Our starting design was a 126-residue nanobody directed at the peptide methionine sulfoxide reductase MsrB.

Target sequence: MKYTKEDLKKKLTHEQYYVTQTCGTEAPFQNEYWDNKESGIYVDILTGKPLFASIDKFDSGTGWPSFIKPIEKEIIEEKNDLSFGIKRIEVKSKSSGSHLGHLFKDGPKPTGLRYCINSAALQFIHKKDFTNKGYAKYLKLFKEASNE

Starting nanobody: QVQLVESGGGLVQAGGSLRLSCAASGRTFSLKAYGWFRQAPGKEREIVGAIGGILGITYYADSVRGRVTISRDYAQNTVYLQMNSLKPEDTAVYYCAALEFFELYSDNPEKYMKYWGQGTQVTVSS

Co-folded model of the target and the binder:
Amino acid sequence: MKYTKEDLKKKLTHEQYYVTQTCGTEAPFQNEYWDNKESGIYVDILTGKPLFASIDKFDSGTGWPSFIKPIEKEIIEEKNDLSFGIKRIEVKSKSSGSHLGHLFKDGPKPTGLRYCINSAALQFIHKKDFTNKGYAKYLKLFKEASNE
Amino acid sequence: QVQLVESGGGLVQAGGSLRLSCAASGRTFSLKAYGWFRQAPGKEREIVGAIGGILGITYYADSVRGRVTISRDYAQNTVYLQMNSLKPEDTAVYYCAALEFFELYSDNPEKYMKYWGQGTQVTVSS
């Protein structure tokens, strides 16, 4: 079961379509989430499937949101990308087929990985909204972050 | 739990229109997608279309594309299937189904549906 291009163009902004459907890359430091420090999860803009969590986000200095790992490995597809003689690993969402970004092995401990992701492929759900938006089961990711 | 109740079925002449409703109740806040399915006598159940995701993106099977529209009323927890230009081959029991996350690249979307209604009969006479 696949979207039609017509429906996607009606629902997605130009930038969201460019990134997710045509493998586009946003401008660094000029995207929604590169500097987001809020606690929550980043879900697939098309399907709402959780992809990354703020606890795995780090400041890479590249100007794009960067993560050490996805929430679950099974929701991500990784493909070799040898374009222009440069080896990169493309990261795609399995639930939507959307292009998300690229994977690099220059990330921090413990994974050594940097998932460099376009903000336009993501929607941020703040932790305080998890219950109301149907993401209550992901509150367990943030148990040690609670303060009174 | 979640309950889904279809309504709006009935008898209609070929070329006519009909709107089906699927009212959802219970713990519905976790549901991210709804599907309409149909089963004609002697045939396997097939998808008609779906609506889901954050943006309310719709999908329609090729056999009904251009003739149906799926919409959702979030305030009433109701999903609609508007069917136009009905044909005798659209005669079937129509089922509403729902799931927690929209699986857009599924070859078998029926497999992922967690909740099902009991169905409503649509009969299209020639």
């Amino acid at each position: 079961m696949k979207y039609t291009k017509e429906d996607l163009k009606k629902k997605l902004t130009h930038e969201q379509y460019y990134v997710t459907q045509t493998c586009g890359t946003e401008a660094p430091f000029q995207n929604e989430y590169w500097d987001n420090k809020e606690s929550g999860i980043y879900v697939d803009i098309l399907t709402g499937k959780p992809l990354f969590a703020s606890i795995d986000k780090f400041d890479s200095g590249t100007g794009w949101p960067s993560f050490i790992k996805p929430i679950e490995k099974e929701i991500i597809e990784e493909k070799n990308d040898l374009s222009f003689g440069i080896k990169r690993i493309e990261v795609k969402s399995k639930s939507s087929g959307s292009h998300l970004g690229h994977l690099f092995k220059d990330g921090p401990k413990p994974t050594g990985l940097r998932y460099c992701i376009n903000s336009a492929a993501l929607q941020f759900i703040h932790k305080k909204d998890f219950t109301n938006k149907g993401y209550a089961k992901y509150l367990k990711l943030f148990k040690e972050a609670s303060n009174e | 739990q979640v309950q889904l109740v279809e309504s709006g079925g009935g008898l209609v002449q070929a070329g006519g229109s009909l709107r089906l409703s699927c009212a959802a109740s219970g713990r519905t806040f976790s549901l991210k997608a709804y599907g309409w399915f149909r089963q004609a006598p002697g045939k396997e159940r097939e998808i008609v279309g779906a609506i889901g995701g954050i943006l309310g993106i719709t999908y329609y099977a090729d056999s009904v594309r251009g003739r149906v529209t799926i919409s959702r009323d979030y305030a009433q927890n109701t999903v609609y299937l508007q069917m136009n230009s009905l044909k005798p081959e659209d005669t079937a029991v129509y089922y509403c189904a729902a799931l927690e996350f929209f699986e857009l690249y599924s070859d078998n979307p029926e497999k992922y549906m967690k909740y099902w209604g009991q169905g409503t009969q649509v009969t299209v006479s020639s």

All the structures and changes in binding we will discuss were computed, and none was observed in an experiment. Residues are numbered sequentially along each chain, without an antibody numbering scheme.

The nanobody sat over the target's N-terminus and neighbouring loops. From CDR2, Ile54 rested against the target's Val43, Gly48 and Gln123, Ile57 against its Tyr3, Lys11 and Leu46, and Tyr59 against its Met1 and Lys2. CDR3 laid Phe101, Phe102 and Leu104 along the target's loops, made backbone hydrogen bonds to its Met1 and Ser95, and formed two salt bridges, from Glu100 to target Lys137 and from Glu103 to target Lys49. In CDR1, Lys32 hydrogen-bonded to the backbone of target Lys133.

Each variant was made from the best design so far, the baseline, and compared with it.

## Variant 1: positions 56 and 101

G56E+F101M ranked lower than the baseline. The backbone of Gly56 had hydrogen-bonded to the target's Lys11, and Phe101 had rested against its Lys49 and Pro50. The variant could not be placed reliably, so its new contacts were unknown. Losing the flat ring at 101 may have hurt, as may crowding at 56, but the two effects could not be separated.

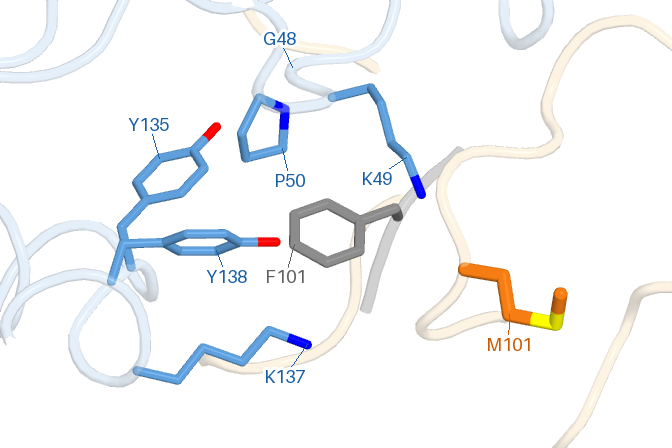
F101M near the target's Lys49, Pro50 and Tyr135, with the old side chain in gray, the new one in orange and target residues in blue. The close-ups each come from a single predicted structure, whose polar contacts are dashed; a bond that most other predictions lack is treated as absent in the text.

## Variant 2: position 56

G56A scored about level with the baseline. The backbone hydrogen bond to the target's Lys11 gave way to a glancing contact. Apparently a methyl group was tolerated here and that bond was not essential. We kept glycine.

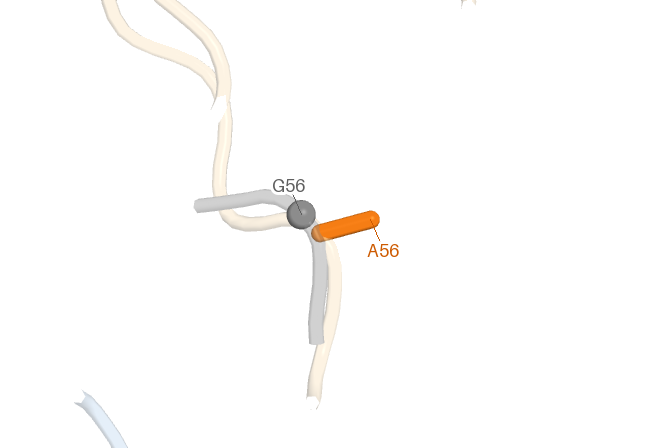
G56A, with no target residue close enough to be drawn.

## Variant 3: position 109

With P109H, predicted affinity was lower. Pro109 in CDR3 had leaned against the target's Met1, and no dependable pose emerged with histidine. Proline offers a compact nonpolar surface and restrains the backbone, so a larger, polar, more flexible residue may have cost both advantages.

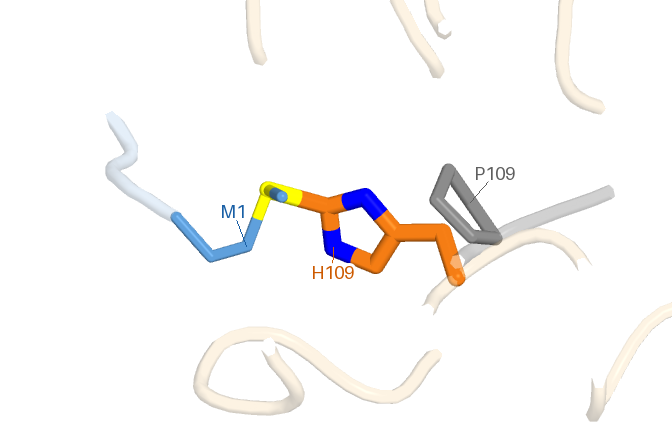
P109H beside the target's Met1.

## Variant 4: positions 54 and 101

I54L+F101I scored below the baseline. Ile54 had fitted against the target's Val43, Gly48 and Gln123, and Phe101 against its Lys49 and Pro50, but the new arrangement was uncertain. Both replacements were hydrophobic, which suggested that shape mattered in at least one place: leucine moves the branch point, and isoleucine lacks an aromatic face.

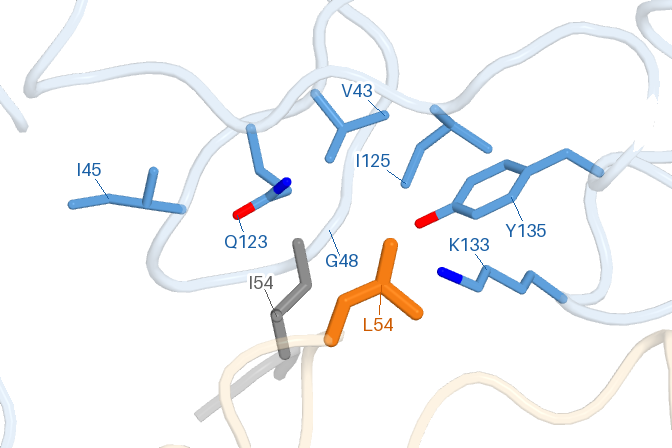
I54L among the target's Val43, Ile45, Gly48 and Gln123.

## Variant 5: position 55

L55T ranked far lower than the baseline. Leu55 had only brushed the target's Lys11, Leu12 and Ile45, and the variant had no trustworthy pose. Such light contacts did not explain so large a loss. Perhaps leucine sheltered that largely nonpolar patch, or the beta-branched threonine disturbed the shape of CDR2.

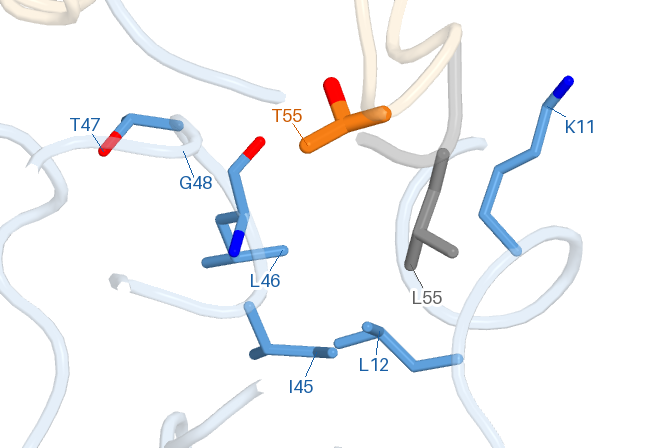
L55T near the target's Lys11, Leu12 and Ile45, with the variant laid onto the earlier design's pose.

## Variant 6: positions 30 and 101

Predicted affinity was far lower for S30K+F101L. Ser30 had grazed the target's Gly134, Phe101 had covered its Lys49 and Pro50, and neither replacement could be located with confidence. Once again a variant lacking the ring at 101 had fallen behind, although always alongside a second mutation. Here the added positive charge, near the target's Lys133 and Lys137, could also have contributed.

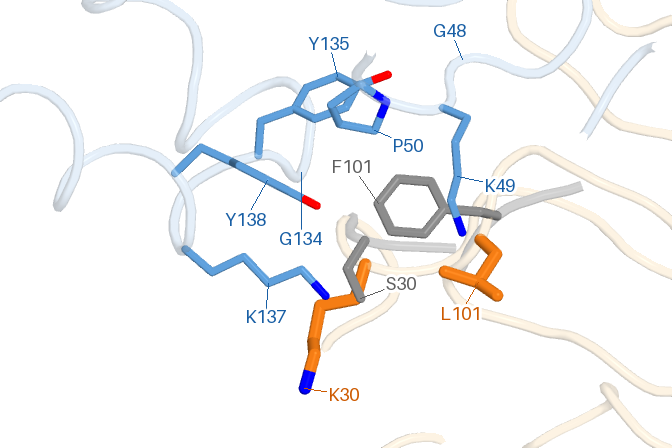
S30K+F101L near the target's Lys49, Pro50, Gly134 and Tyr135, with the variant laid onto the earlier design's pose.

## Variant 7: position 58

T58Y scored far below the baseline. Thr58 had made only marginal contact with the target's Asp7, and the tyrosine variant found no convincing pose. The old contact could hardly account for this. A bulky ring may have crowded the interface or shifted the neighbouring Ile57 and Tyr59.

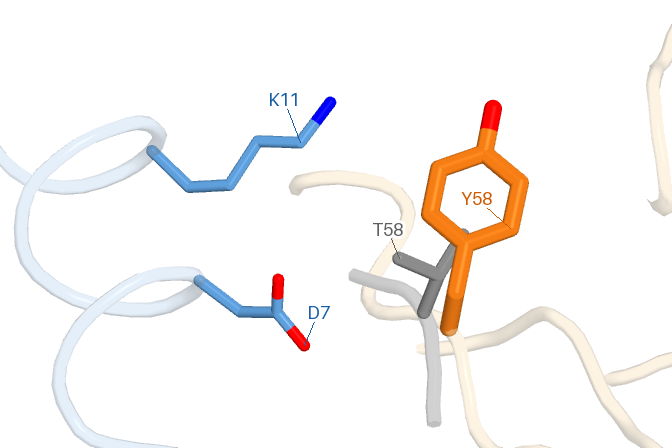
T58Y near the target's Asp7 and Lys11.

## Variant 8: positions 54 and 57

I54L+I57Y ranked far lower. The two isoleucines had supplied much of CDR2's nonpolar contact, Ile54 with the target's Val43, Gly48 and Gln123, and Ile57 with its Tyr3, Lys11 and Leu46. No reliable placement remained after the change. Tyrosine was much the larger alteration in size, but this pair alone could not assign the loss.

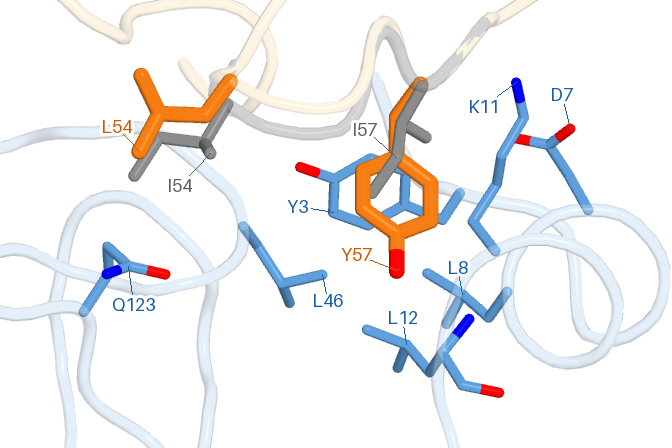
I54L+I57Y with the target's Tyr3, Lys11, Leu46 and Gln123, the variant laid onto the earlier design's pose.

## Variant 9: position 57

I57Y on its own also scored far below the baseline. Isoleucine had nestled among the target's Tyr3, Lys11 and Leu46, whereas tyrosine left the pose unresolved. This mutation was therefore enough to cause a large drop without I54L, probably because the space could not accommodate a long, rigid ring. The starting design remained our baseline.

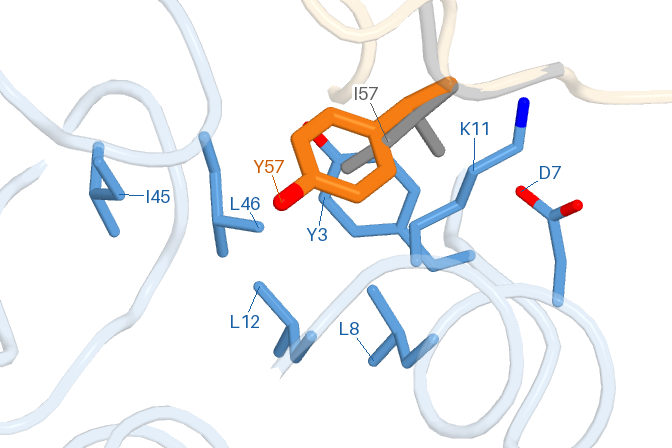
I57Y among the target's Tyr3, Leu8, Lys11 and Leu46, with the variant laid onto the earlier design's pose.

## Variant 10: positions 29 and 101

F29S+F101Y ranked higher than the baseline. Ser29 skimmed the target's residues 131 to 134, just as phenylalanine had. Tyr101 kept the contacts with the target's Lys49 and Pro50 and added Gly48, while the nanobody's Ile54 picked up target Ile45.

Tyrosine preserves the flat face that suits a proline ring and the hydrocarbon stem of a lysine, and adds a polar tip. That made it a plausible source of the gain, though F29S could have helped too. Both mutations entered the baseline.

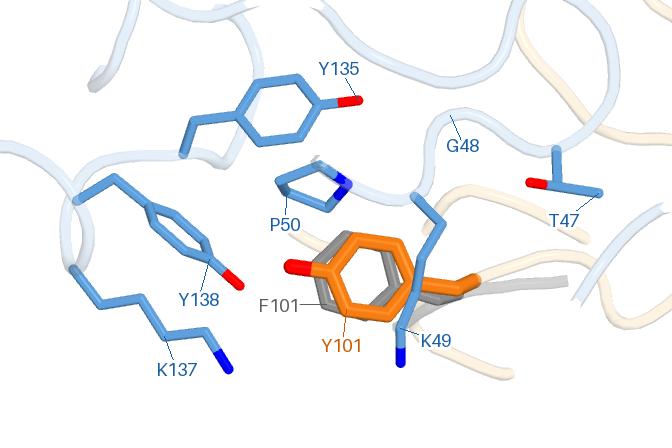
F101Y against the target's Gly48, Lys49 and Pro50, near Tyr135.

## Variant 11: positions 102 and 107

For F102W+D107P, predicted affinity was far lower. In the new baseline, Phe102 touched the target's Met1, Tyr3 and Thr47 and shared a backbone hydrogen bond with Thr47, while Asp107 just reached target Met1. The variant's position was too uncertain to interpret. Tryptophan may have been too large, or proline may have bent CDR3 next to Ser106, which had hydrogen-bonded to the target's Met1.

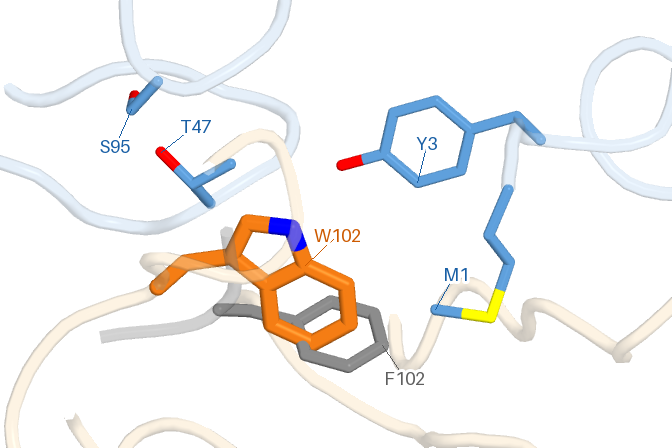
F102W near the target's Met1, Tyr3, Thr47 and Ser95.

## Variant 12: positions 103 and 112

E103D+Y112E scored above the baseline. By now Glu103 lay against the target's Ser95, without its original salt bridge, and aspartate kept that contact. Neither residue at 112 touched the target steadily. Elsewhere, Glu100 regained its salt bridge to target Lys137 and Tyr105 met target Tyr3, while Ile54 lost target Ile45 and Phe102 lost target Thr47.

The contacts at the mutated sites did not explain the gain. CDR3 may have settled differently, or the extra negative charge may have suited this lysine-rich surface. We carried both mutations forward.

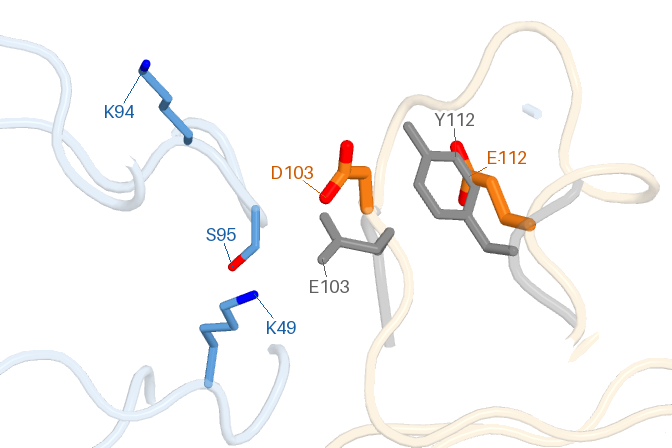
E103D+Y112E, with the target's Lys49, Lys94 and Ser95.

## Variant 13: position 102

F102L ranked far higher than the baseline. Leucine lay against the target's Met1, as phenylalanine had, and the only other change was that Ile57 lost touch with target Leu8. The gain belonged to this single mutation, yet no added contact accounted for it. A smaller, more adaptable side chain may have fitted better beside the methionine, a reading consistent with the poor result for the tryptophan-containing variant. Leu102 joined the baseline.

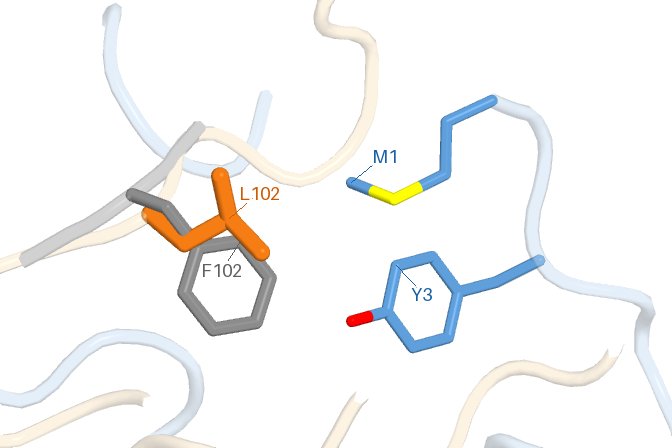
F102L beside the target's Met1 and Tyr3.

## Variant 14: positions 57 and 59

With I57V+Y59I, predicted affinity was lower. Val57 still met the target's Tyr3, Lys11 and Leu46, and Ile59 still met its Met1, Lys2 and Tyr3. Around them, however, the nanobody's Ile54 lost target Val43 and Gly48, and framework Arg65 lost a salt bridge to target Asp7.

New backbone hydrogen bonds, from Gly56 to target Lys11 and Thr58 to target Asp7, did not compensate, nor did a contact between the nanobody's Ile47 and target Met1. Shrinking both side chains may have shifted CDR2 into a poorer fit.

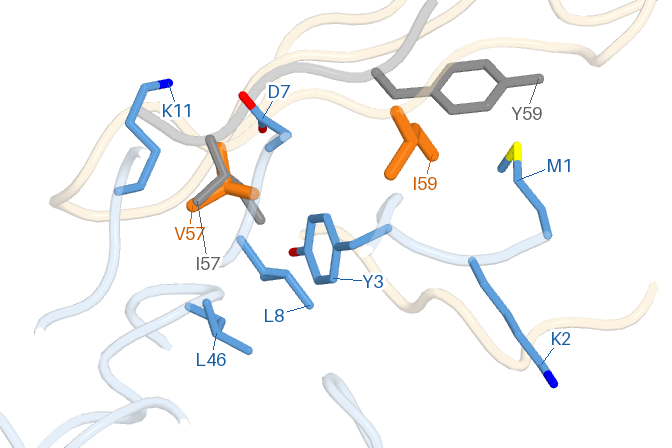
I57V+Y59I with the target's Met1, Lys2, Tyr3, Lys11 and Leu46.

## Variant 15: positions 32 and 105

K32M+Y105E ranked about even with the baseline. Lys32 had hydrogen-bonded to the backbone of target Lys133 and rested against target Tyr135. Methionine, lacking the amino group, made only faint contacts there. Position 105 exchanged the target's Ser96 for its Lys2.

Meanwhile, Leu104 gained a backbone hydrogen bond with target Tyr3 and a contact with target Thr47, and the nanobody's Ile47 reached target Met1. Gains and losses may have cancelled, and we kept neither mutation.

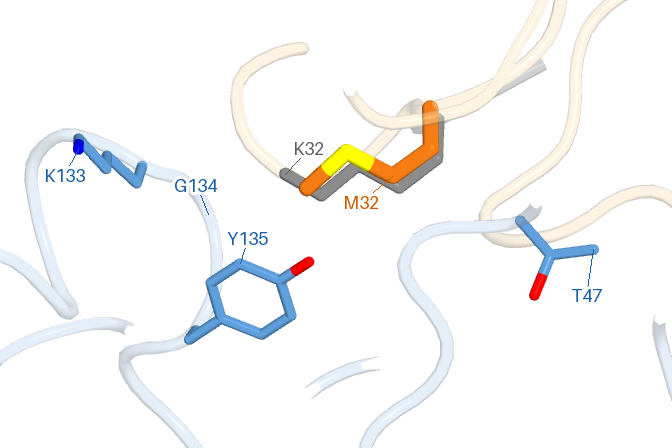
K32M near the target's Thr47, Lys133, Gly134 and Tyr135.

## Variant 16: position 57

I57L left predicted affinity essentially unchanged. Leucine retained the target's Tyr3 and Lys11 and traded its Leu46 for Leu8. The nanobody's Ile47 gained target Met1, while Glu100 lost its salt bridge to target Lys137. The site seemed to accept either aliphatic residue of this size, and isoleucine stayed.

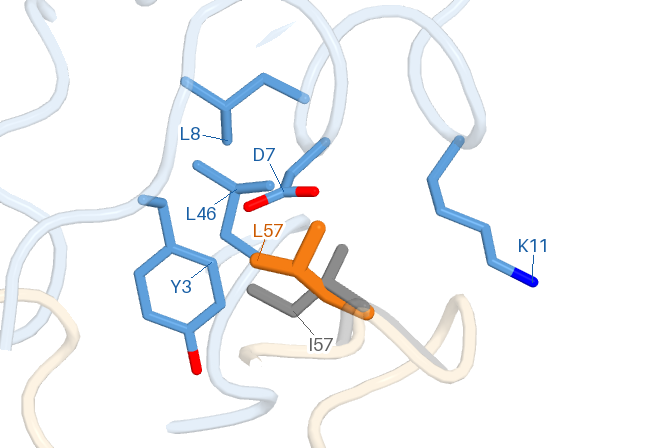
I57L among the target's Tyr3, Leu8, Lys11 and Leu46.

## What this target wants

The best design was variant 13, which carried F29S+F101Y+F102L+E103D+Y112E and ranked far higher than the start, with a confidently predicted interface.

Final nanobody: QVQLVESGGGLVQAGGSLRLSCAASGRTSSLKAYGWFRQAPGKEREIVGAIGGILGITYYADSVRGRVTISRDYAQNTVYLQMNSLKPEDTAVYYCAALEYLDLYSDNPEKEMKYWGQGTQVTVSS

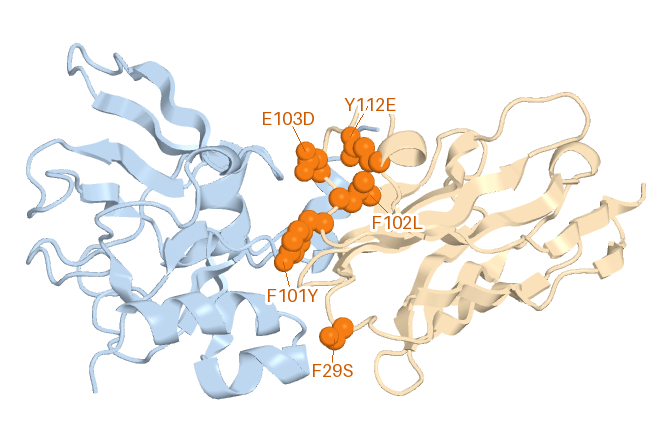
The final complex, with the target in pale blue, the nanobody in pale orange and the side chains that differ from the start as orange spheres.

In CDR3, the predictions favored leucine over phenylalanine at 102, against the target's Met1, and this was the clearest single gain. They also favored an aromatic ring at 101, where tyrosine covered the target's Gly48, Lys49, Pro50 and Tyr135, although that position was never changed alone. Pro109 was worth keeping beside target Met1, while Leu104 and Ser106 supplied backbone hydrogen bonds to target Ser95 and Met1. Asp103 and Glu112 were supported only as a pair, and Ser29 only together with Tyr101.

In CDR2, the predictions favored medium-sized aliphatic residues: Ile54 against the target's Val43, Gly48 and Gln123, Leu55 against its Lys11, and isoleucine or leucine at 57 beside its Tyr3 and Lys11. Tyr59 covered the target's N-terminus. Polar contacts completed the interface, with Arg65 paired to target Asp7, Glu100 to target Lys137, and Lys32 to the backbone of target Lys133.

The predictions argued against tyrosine at 57 or 58, threonine at 55 and histidine at 109. Less directly, they disfavored removing the ring at 101, shrinking 57 and 59 together, and combining tryptophan at 102 with proline at 107. Overall, they favored well-fitted nonpolar side chains over added bulk.